# Fitting an antibody to a DUF2203 protein

The starting design is an antibody Fv modelled against a DUF2203 family protein from Chloroflexota. Its heavy chain rests on a largely hydrophobic helical face, while its light chain reaches across to neighbouring strands and loops.

Target: MQTPRFSFMEPMMKYFTVEEANALLPKLEPIMKQLLDRRARASRLAQQMGDVLSDLRSNVGGPELSTLTQDFAAIERMIYKIQAHGVVIKDVNAGLLDFLSQRNGRDVYLCWKYGEEKIEYYHELHTGFAGRQHVE

Starting design: VH: EVQLVESGGGLVQPGGSLRLSCAASGFTVSLYTMHWVRQAPGKGLEWVASISLYSGRISYADSVKGRFTISADTSKNTAYLQMNSLRAEDTAVYYCARIDILTAIFALDYWGQGTLVTVSS VL: DIQMTQSPSSLSASVGDRVTITCRASQSILDYLAWYQQKPGKAPKLLIYSADSLQSGVPSRFSGSRSGTDFTLTISSLQPEDFATYYCQQSYNYRLGIFTFGQGTKVEIK

This is the structural model for those sequences.
């Protein structure tokens, strides 16, 4: 028996130019902002509940846990939205996105950190953010 | 401190049933994705099932669909694997593990010690 | 479904050797790949996540890289405690909750 495969809509590996990646930032920046805001709220609530969560007898299904559950579901959805553009989330906490690109015939990542106005840096696949260099 | 402790393994005959438990401490299972991964003697790792209570997603490997059921009990902070219609091929050490979706790392950062299930006549 | 193929299945090496293990995905998974180390009788331990990021507490002699759908784990100078079995794992389909391991690579002392 043949079942429908998700691969009928198989994601294509997308190579970005600097121009293409910059054109996506107006869509990605608001999603990243909401993601970071929700993550920050979830982290604060989880920290406040840390004593309560470690004592499971005293915290069952409270409004704070319900709020965290909603935030986690929203964060997951926003991660999916970013991923659907073919973009790599390199570090959620730092707001780092990588865009697969090519430079002189080799694969590199165009690198964007939330708060930067545009894509100005790239790095080799295994040097990461710390090894990034200007695109110009 | 994060800990995962599996229990409920043992010897069972083919066609039998067994329920595994994964007791979690140091985190709340309903805020993570919980996973079962098994390893047959002398073989590699095989992902079995996952549950995400916060998103309502449950997934199974094809090899166990229809026979195994993953669940979790938030009040006991425990994940479960109900295994029915067991076969000799299901003989393995069963590990439970978790993923913290907030990191977007999508890797199994904490694992339990495993519990052995032996399916033999 | 995404298949992960590791090579070699086993290798023998001496302390101090550079060891390279490869994992190939059947389709693009971007950087959604992790590496695990497993010693006999113990649970797996996360080494590398996101293809090339080192997990906290893992020695810097371990590194990961990607070329297309080929992923590589490198141990720059093998130590006695590194004799273990290594697994790759894809998480590209995490939205579906589906994860796939490679079949493993056993690193043995020569």
């Amino acid at each position: 028996m043949q079942t429908p495969r998700f691969s009928f809509m198989e994601p294509m590996m997308k190579y970005f130019t600097v121009e293409e990646a910059n054109a996506l930032l107006p869509k990605l920046e608001p999603i990243m902002k909401q993601l970071l805001d929700r993550r920050a709220r979830a982290s604060r609530l989880a920290q406040q509940m840390g004593d309560v969560l470690s004592d499971l007898r005293s915290n069952v299904g409270g409004p704070e846990l319900s709020t965290l559950t909603q935030d986690f579901a929203a964060i997951e959805r926003m991660i999916y939205k970013i991923q659907a553009h073919g973009v790599v989330i390199k570090d959620v906490n730092a707001g780092l996105l990588d865009f697969l690109s090519q430079r002189n015939g080799r694969d590199v990542y165009l690198c964007w950190k939330y708060g930067e106005e545009k894509i100005e840096y790239y790095h080799e696949l295994h040097t990461g953010f710390a090894g990034r260099q200007h695109v110009e | 401190e994060v800990q995962l402790v599996e229990s409920g393994g043992g010897l069972v005959q083919p066609g039998g049933s067994l329920r595994l438990s994964c007791a979690a401490s140091g985190f709340t299972v309903s805020l993570y994705t919980m996973h079962w991964v098994r390893q047959a003697p002398g073989k590699g790792l095989e992902w079995v099932a996952s549950i995400s209570l916060y998103s309502g997603r449950i997934s199974y490997a094809d090899s166990v669909k229809g026979r195994f059921t993953i669940s979790a009990d938030t009040s006991k902070n425990t994940a479960y694997l109900q295994m029915n219609s067991l076969r000799a091929e299901d003989t393995a050490v069963y590990y439970c593990a978790r993923i913290d979706i907030l990191t977007a790392i999508f890797a199994l950062d904490y694992w339990g010690q495993g519990t052995l299930v032996t399916v033999s006549s | 479904d995404i298949q992960m193929t590791q090579s070699p299945s086993s290798l023998s090496a001496s302390v101090g050797d550079r060891v390279t293990i490869t994992c190939r995905a059947s389709q693009s998974i971007l950087d959604y790949l992790a590496w695990y180390q497993q010693k006999p009788g113990k649970a797996p331990k996360l080494l590398i996540y996101s293809a090339d990021s080192l997990q906290s507490g893992v020695p810097s002699r371990f590194s990961g890289s990607r070329s297309g759908t080929d992923f590589t784990l490198t141990i720059s100078s093998l130590q006695p405690e590194d004799f273990a079995t290594y697994y790759c794992q894809q998480s590209y389909n995490y939205r579906l909750g589906i994860f796939t391991f490679g079949q493993g690579t056993k690193v043995e002392i020569k």

All structures and outcomes here come from computation, not measurement. Binder residues carry H: or L: for the heavy or light chain, target residues have no prefix, and numbering is sequential along each chain.

## 1. H:S30→W/L:L30→N

H:S30 grazes L65, and L:L30 rests on V88. Should we expect these mutations to improve the binder?

No, expect no meaningful change, so the starting design remains the current lead. The tryptophan covers L65, L68 and T69, but the asparagine only brushes M12 and V88, and H:L31 loses L65. Gains and losses may cancel.

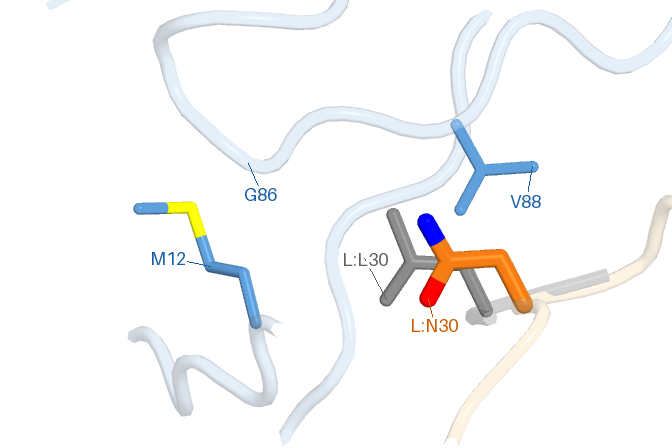
L:L30→N beside M12, G86 and V88, with the old side chain gray, the new one orange and target residues blue. These views use one predicted model apiece and draw its polar contacts as dashes; some don't hold up in repeat predictions, and the text doesn't count them.

## 2. H:R57→K/H:I101→N

H:R57 forms a salt bridge with E76, while H:I101 lies against F72 and E76. Would this variant bind any differently from the current lead?

Yes, far more weakly by prediction, and it is dropped. No reliable pose emerges, so its contacts are unknown. Polar asparagine may suit F72 poorly, and lysine may not reproduce arginine's bonding geometry.

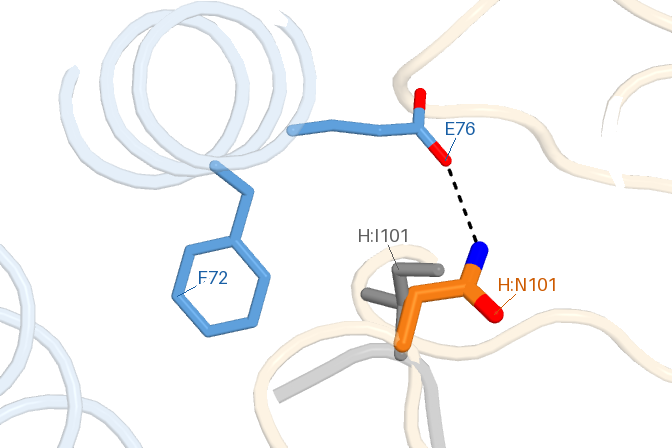
H:I101→N beside F72 and E76.

## 3. L:Y92→L

L:Y92, in CDR-L3, has no consistent target contact. What is the predicted binding consequence of leucine here?

None. Leucine reaches P11, apparently too small a gain to matter, and tyrosine stays.

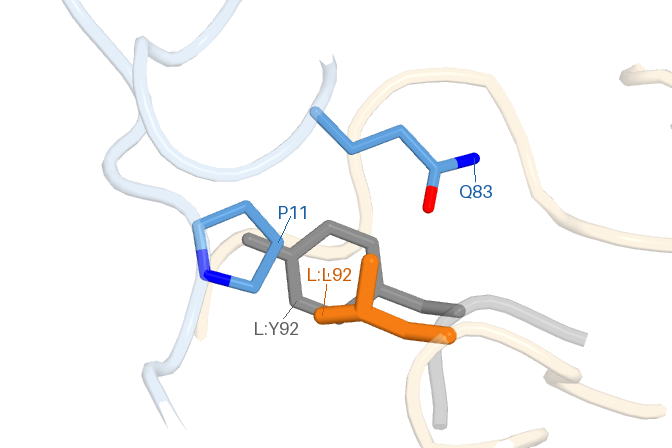
L:Y92→L beside P11 and Q83.

## 4. L:Y92→W/L:R95→Y

L:Y92 lacks a steady partner, while L:R95 leans on Y80 and hydrogen-bonds to it through the backbone. Should we expect this pair to improve binding?

Yes, improvement is expected, and this becomes the current lead. Tryptophan meets P11, and the new tyrosine contacts F8, P11 and Y80. The rings plausibly help hold the target's N-terminal loop, though their contributions cannot be separated.

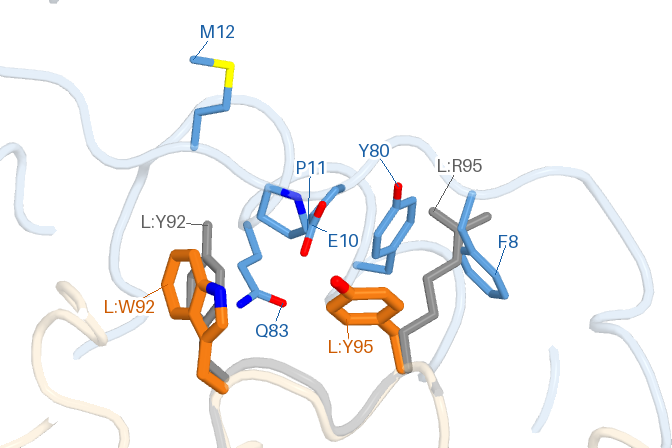
L:Y92→W/L:R95→Y among F8, E10, P11, M12, Y80 and Q83.

## 5. L:Y94→R

L:Y94 sits against Q83, hydrogen-bonding to it and to the Y80 backbone. Would arginine change binding?

No, predicted binding is essentially the same, and tyrosine stays. Arginine keeps a hydrogen bond to Q83, which may suffice despite lost light-chain contacts with V88 and K90.

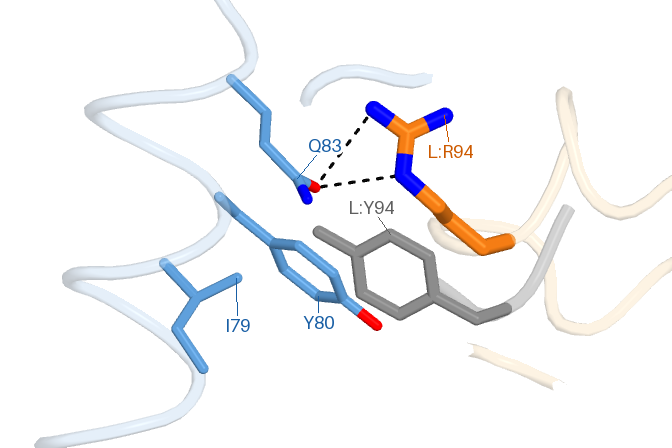
L:Y94→R beside I79, Y80 and Q83.

## 6. H:S55→E/L:W92→I

H:S55 skims R5 and E76, and L:W92 rests on P11. What verdict describes the predicted effect?

Decline. The pose shifts, and glutamate forms a salt bridge with R77 but lies close to the negative E76, while isoleucine loses P11. Repulsion, lost packing or both could be responsible. Neither mutation is kept.

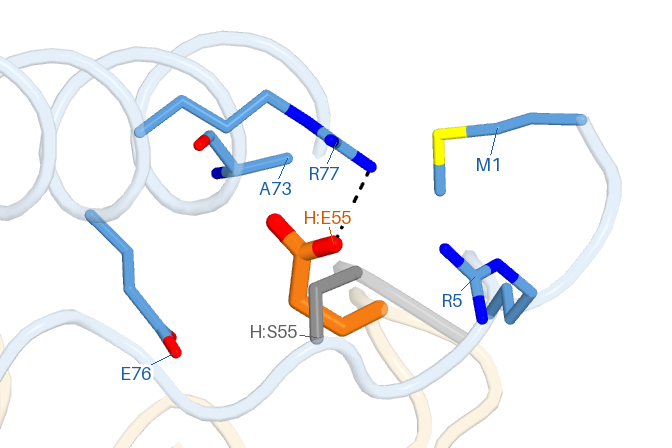
H:S55→E near R5, A73, E76 and R77.

## 7. L:D52→V

L:D52, in CDR-L2, forms a salt bridge with K90. If we introduce valine, should the binder improve?

No, expect no meaningful change, and aspartate stays. Valine trades the bridge for packing against H126, suggesting that the charge is dispensable.

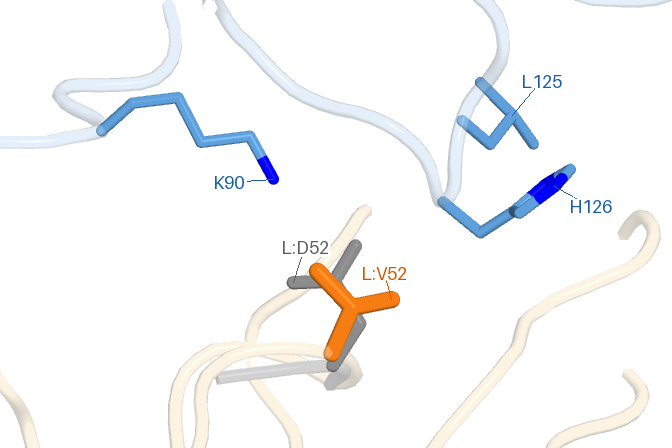
L:D52→V beside K90, L125 and H126.

## 8. H:Y54→F/L:Y95→L

H:Y54 lies along T69, F72 and E76, hydrogen-bonding to the last. L:Y95 touches F8, P11 and Y80. Would this variant bind differently?

Yes, it is predicted to bind more weakly and is set aside. Phenylalanine keeps the packing but lacks the hydroxyl that bonds to E76. Leucine contacts F8, E76 and Y80 but misses P11. Losing either the hydroxyl or the light-chain ring could explain the decline.

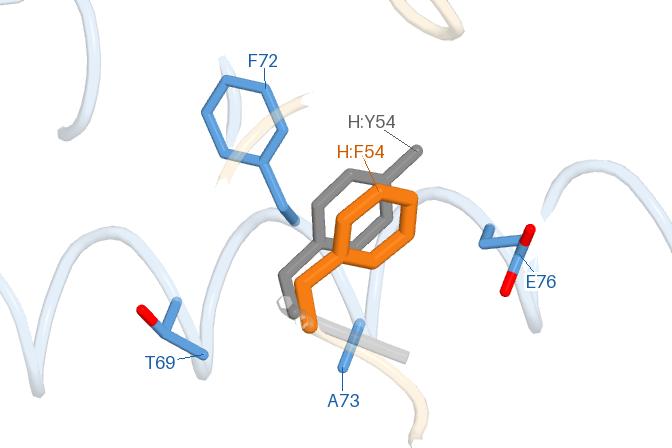
H:Y54→F beside T69, F72, A73 and E76.

## 9. H:F27→T

H:F27 makes only glancing contact with L53. What effect is predicted for threonine?

Decline. Threonine also just grazes L53, so the direct contacts do not explain it. Phenylalanine, which is retained, may support the shape of CDR-H1. Elsewhere, L:D31 approaches the like-charged D98, another possible cost.

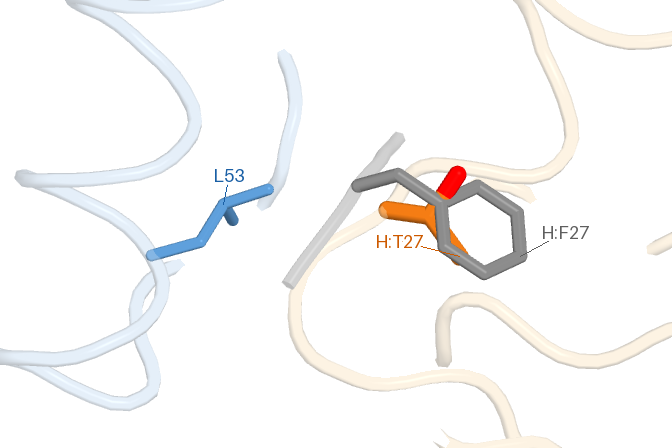
H:F27→T near L53.

## 10. H:G56→Q/H:I101→L

H:G56 has no regular target partner, and H:I101 presses on F72. Should we expect these mutations to help?

No, expect a decline, so the current lead stands. Glutamine finds no partner. Leucine touches F72, I75, E76 and I79, but H:Y54 loses its hydrogen bond to E76 and H:A104 loses I79. Leucine may crowd its neighbours, or CDR-H2 may need glycine's flexibility.

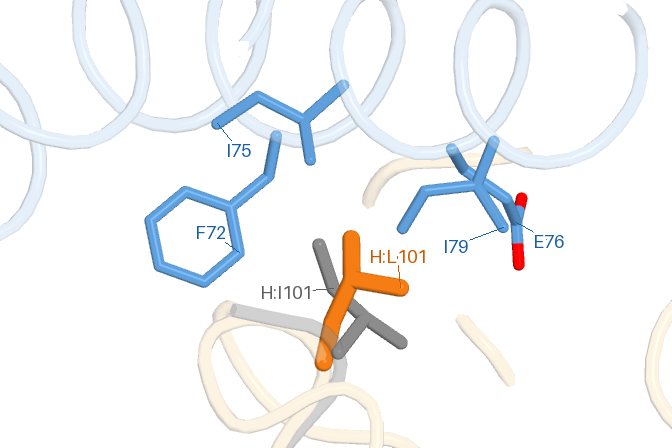
H:I101→L among F72, I75, E76 and I79.

## 11. L:D52→N

L:D52 still pairs with the positive K90. Would asparagine leave the antibody binding any differently?

Yes, more strongly in the prediction, making this the current lead. Asparagine hydrogen-bonds to K90, and H:R57 gains contact with F8. The valine variant also gained that contact without benefit, so the likelier explanation is that a neutral amide keeps a bond to K90 while shedding water more cheaply than aspartate.

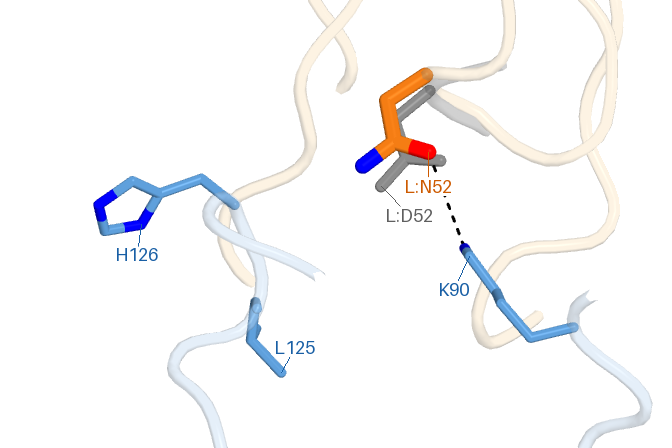
L:D52→N beside K90, L125 and H126.

## 12. L:W92→Y/L:Y95→S

L:W92 now spans E10, P11 and M12, hydrogen-bonding to E10. L:Y95 contacts F8 and Y80 and bonds to Q83 and the Y80 backbone. Which word sums up the predicted consequence?

Decline. Tyrosine retains only P11, serine retains only Y80, and H:R57 loses its salt bridge to E76. The smaller side chains probably leave the N-terminal loop poorly covered. Both mutations are discarded.

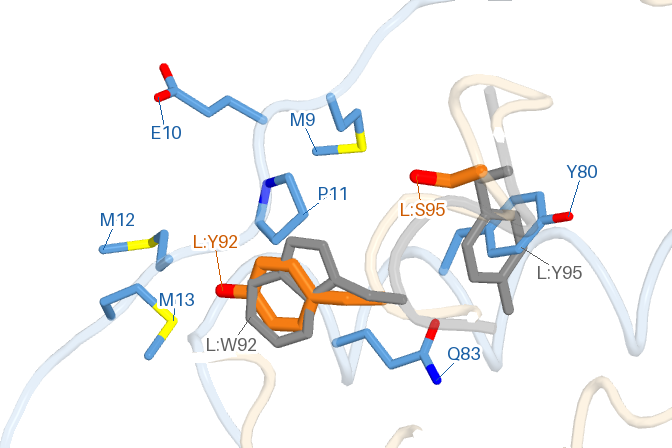
L:W92→Y/L:Y95→S near E10, P11, M12, Y80 and Q83.

## 13. H:T28→V/L:Y95→F

H:T28 rests on L53. L:Y95 lies against F8 and Y80, with hydrogen bonds to Q83 and the Y80 backbone. Should we expect this pair to improve the binder?

Yes, improvement is expected, and both mutations join the current lead. Valine settles against M49 and L65, while phenylalanine gives up the hydrogen bonds and contacts F8, E76, I79 and Y80. Better hydrophobic matching at either site could account for the gain.

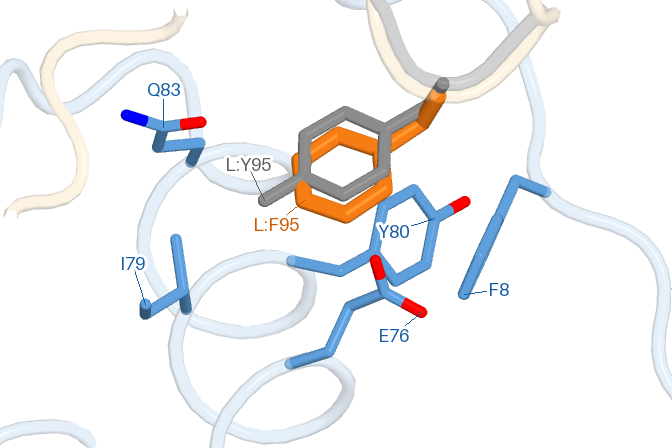
L:Y95→F among F8, E76, I79, Y80 and Q83.

## 14. H:G26→L/H:S30→G

H:G26 scarcely reaches G50, and H:S30 brushes L65. Would this variant bind differently from the current lead?

No, essentially no differently in the model, and it is not kept. Leucine only skims G50 and D51, and glycine makes no lasting contact. Both positions seem peripheral.

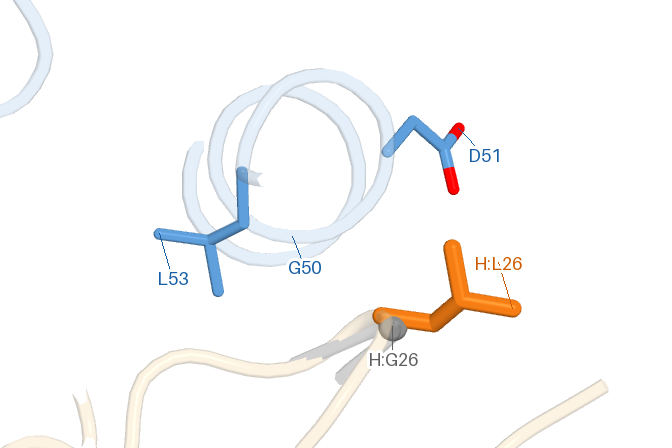
H:G26→L near G50, D51 and L53.

## 15. H:L31→A

H:L31 nestles among A46, L65, L68 and F72. What is alanine's predicted effect on binding?

None. Alanine keeps only F72, and the contacts do not explain why losing so much packing costs so little. Leucine stays.

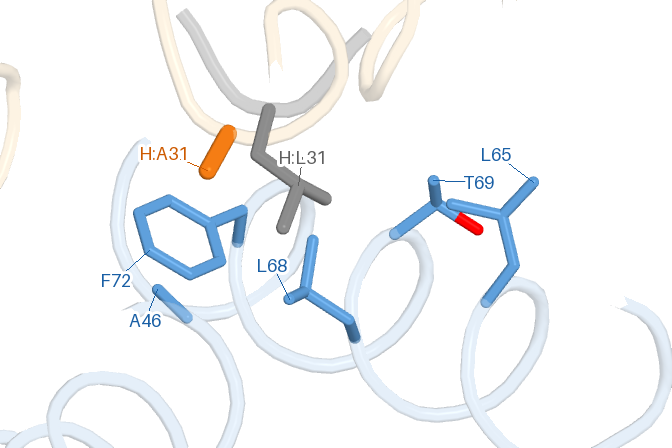
H:L31→A among A46, L65, L68, T69 and F72.

## 16. L:Y94→P/L:F95→P

L:Y94 hydrogen-bonds to E76, and L:F95 contacts F8, E76, I79 and Y80. Should we expect two prolines to improve the binder?

No, expect a large decline, so neither is adopted. L:P94 makes a backbone hydrogen bond to Y80, but L:P95 loses F8 and I79, and heavy-chain contacts with F8, A46 and M49 disappear. Besides removing aromatic surface, adjacent prolines probably distort CDR-L3.

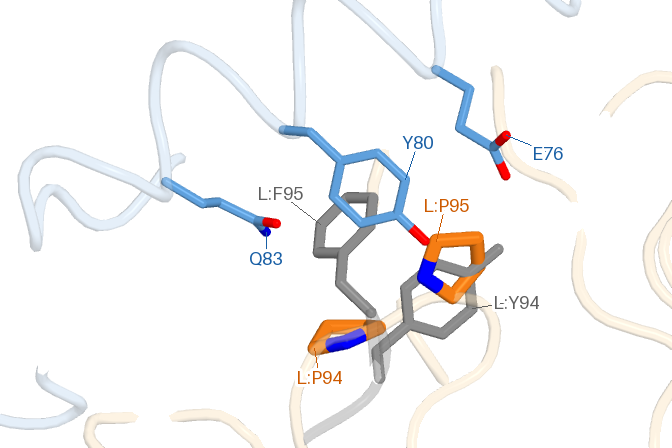
L:Y94→P/L:F95→P near E76, Y80 and Q83, with the old binder laid onto the new pose.

## What this target wants

The best design is variant 13, carrying H:T28→V/L:D52→N/L:Y92→W/L:R95→F. It is predicted to bind far better than the start, with a confidently modelled interface.

Final design: VH: EVQLVESGGGLVQPGGSLRLSCAASGFVVSLYTMHWVRQAPGKGLEWVASISLYSGRISYADSVKGRFTISADTSKNTAYLQMNSLRAEDTAVYYCARIDILTAIFALDYWGQGTLVTVSS VL: DIQMTQSPSSLSASVGDRVTITCRASQSILDYLAWYQQKPGKAPKLLIYSANSLQSGVPSRFSGSRSGTDFTLTISSLQPEDFATYYCQQSWNYFLGIFTFGQGTKVEIK

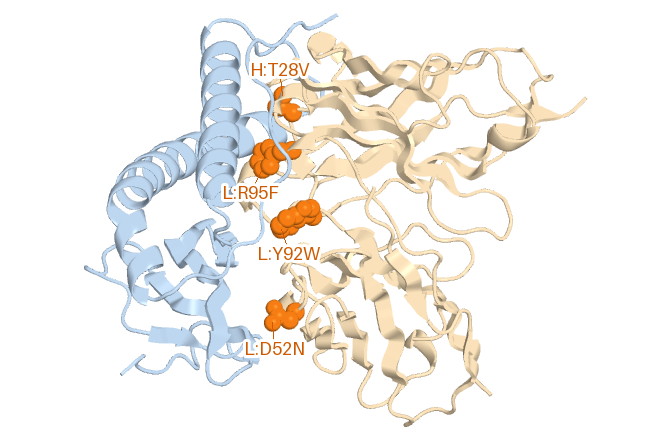
The final complex, with the target pale blue, the binder pale orange and side chains that differ from the start as orange spheres.

The predictions favor hydrophobic cover for the helical face around F72, I75 and I79, supplied by H:I101, H:L102, H:A104 and H:F106, with H:V28 reaching M49 and L65. Nearby, E76 suits hydrogen-bond donors and positive charge, as provided by H:Y54, H:S55 and H:R57.

On the light chain, they favor large aromatics against the N-terminal loop and Y80: tryptophan at L:92 and phenylalanine at L:95, although both arrived in paired mutations. The one isolated gain is neutral, polar asparagine at L:52, facing K90.

They disfavor replacing H:F27 with threonine. With the uncertainty of paired mutations, they also argue against an acid beside E76, asparagine or leucine at H:101, removal of the H:Y54 hydroxyl, non-aromatic residues at L:95, and prolines at L:94 and L:95.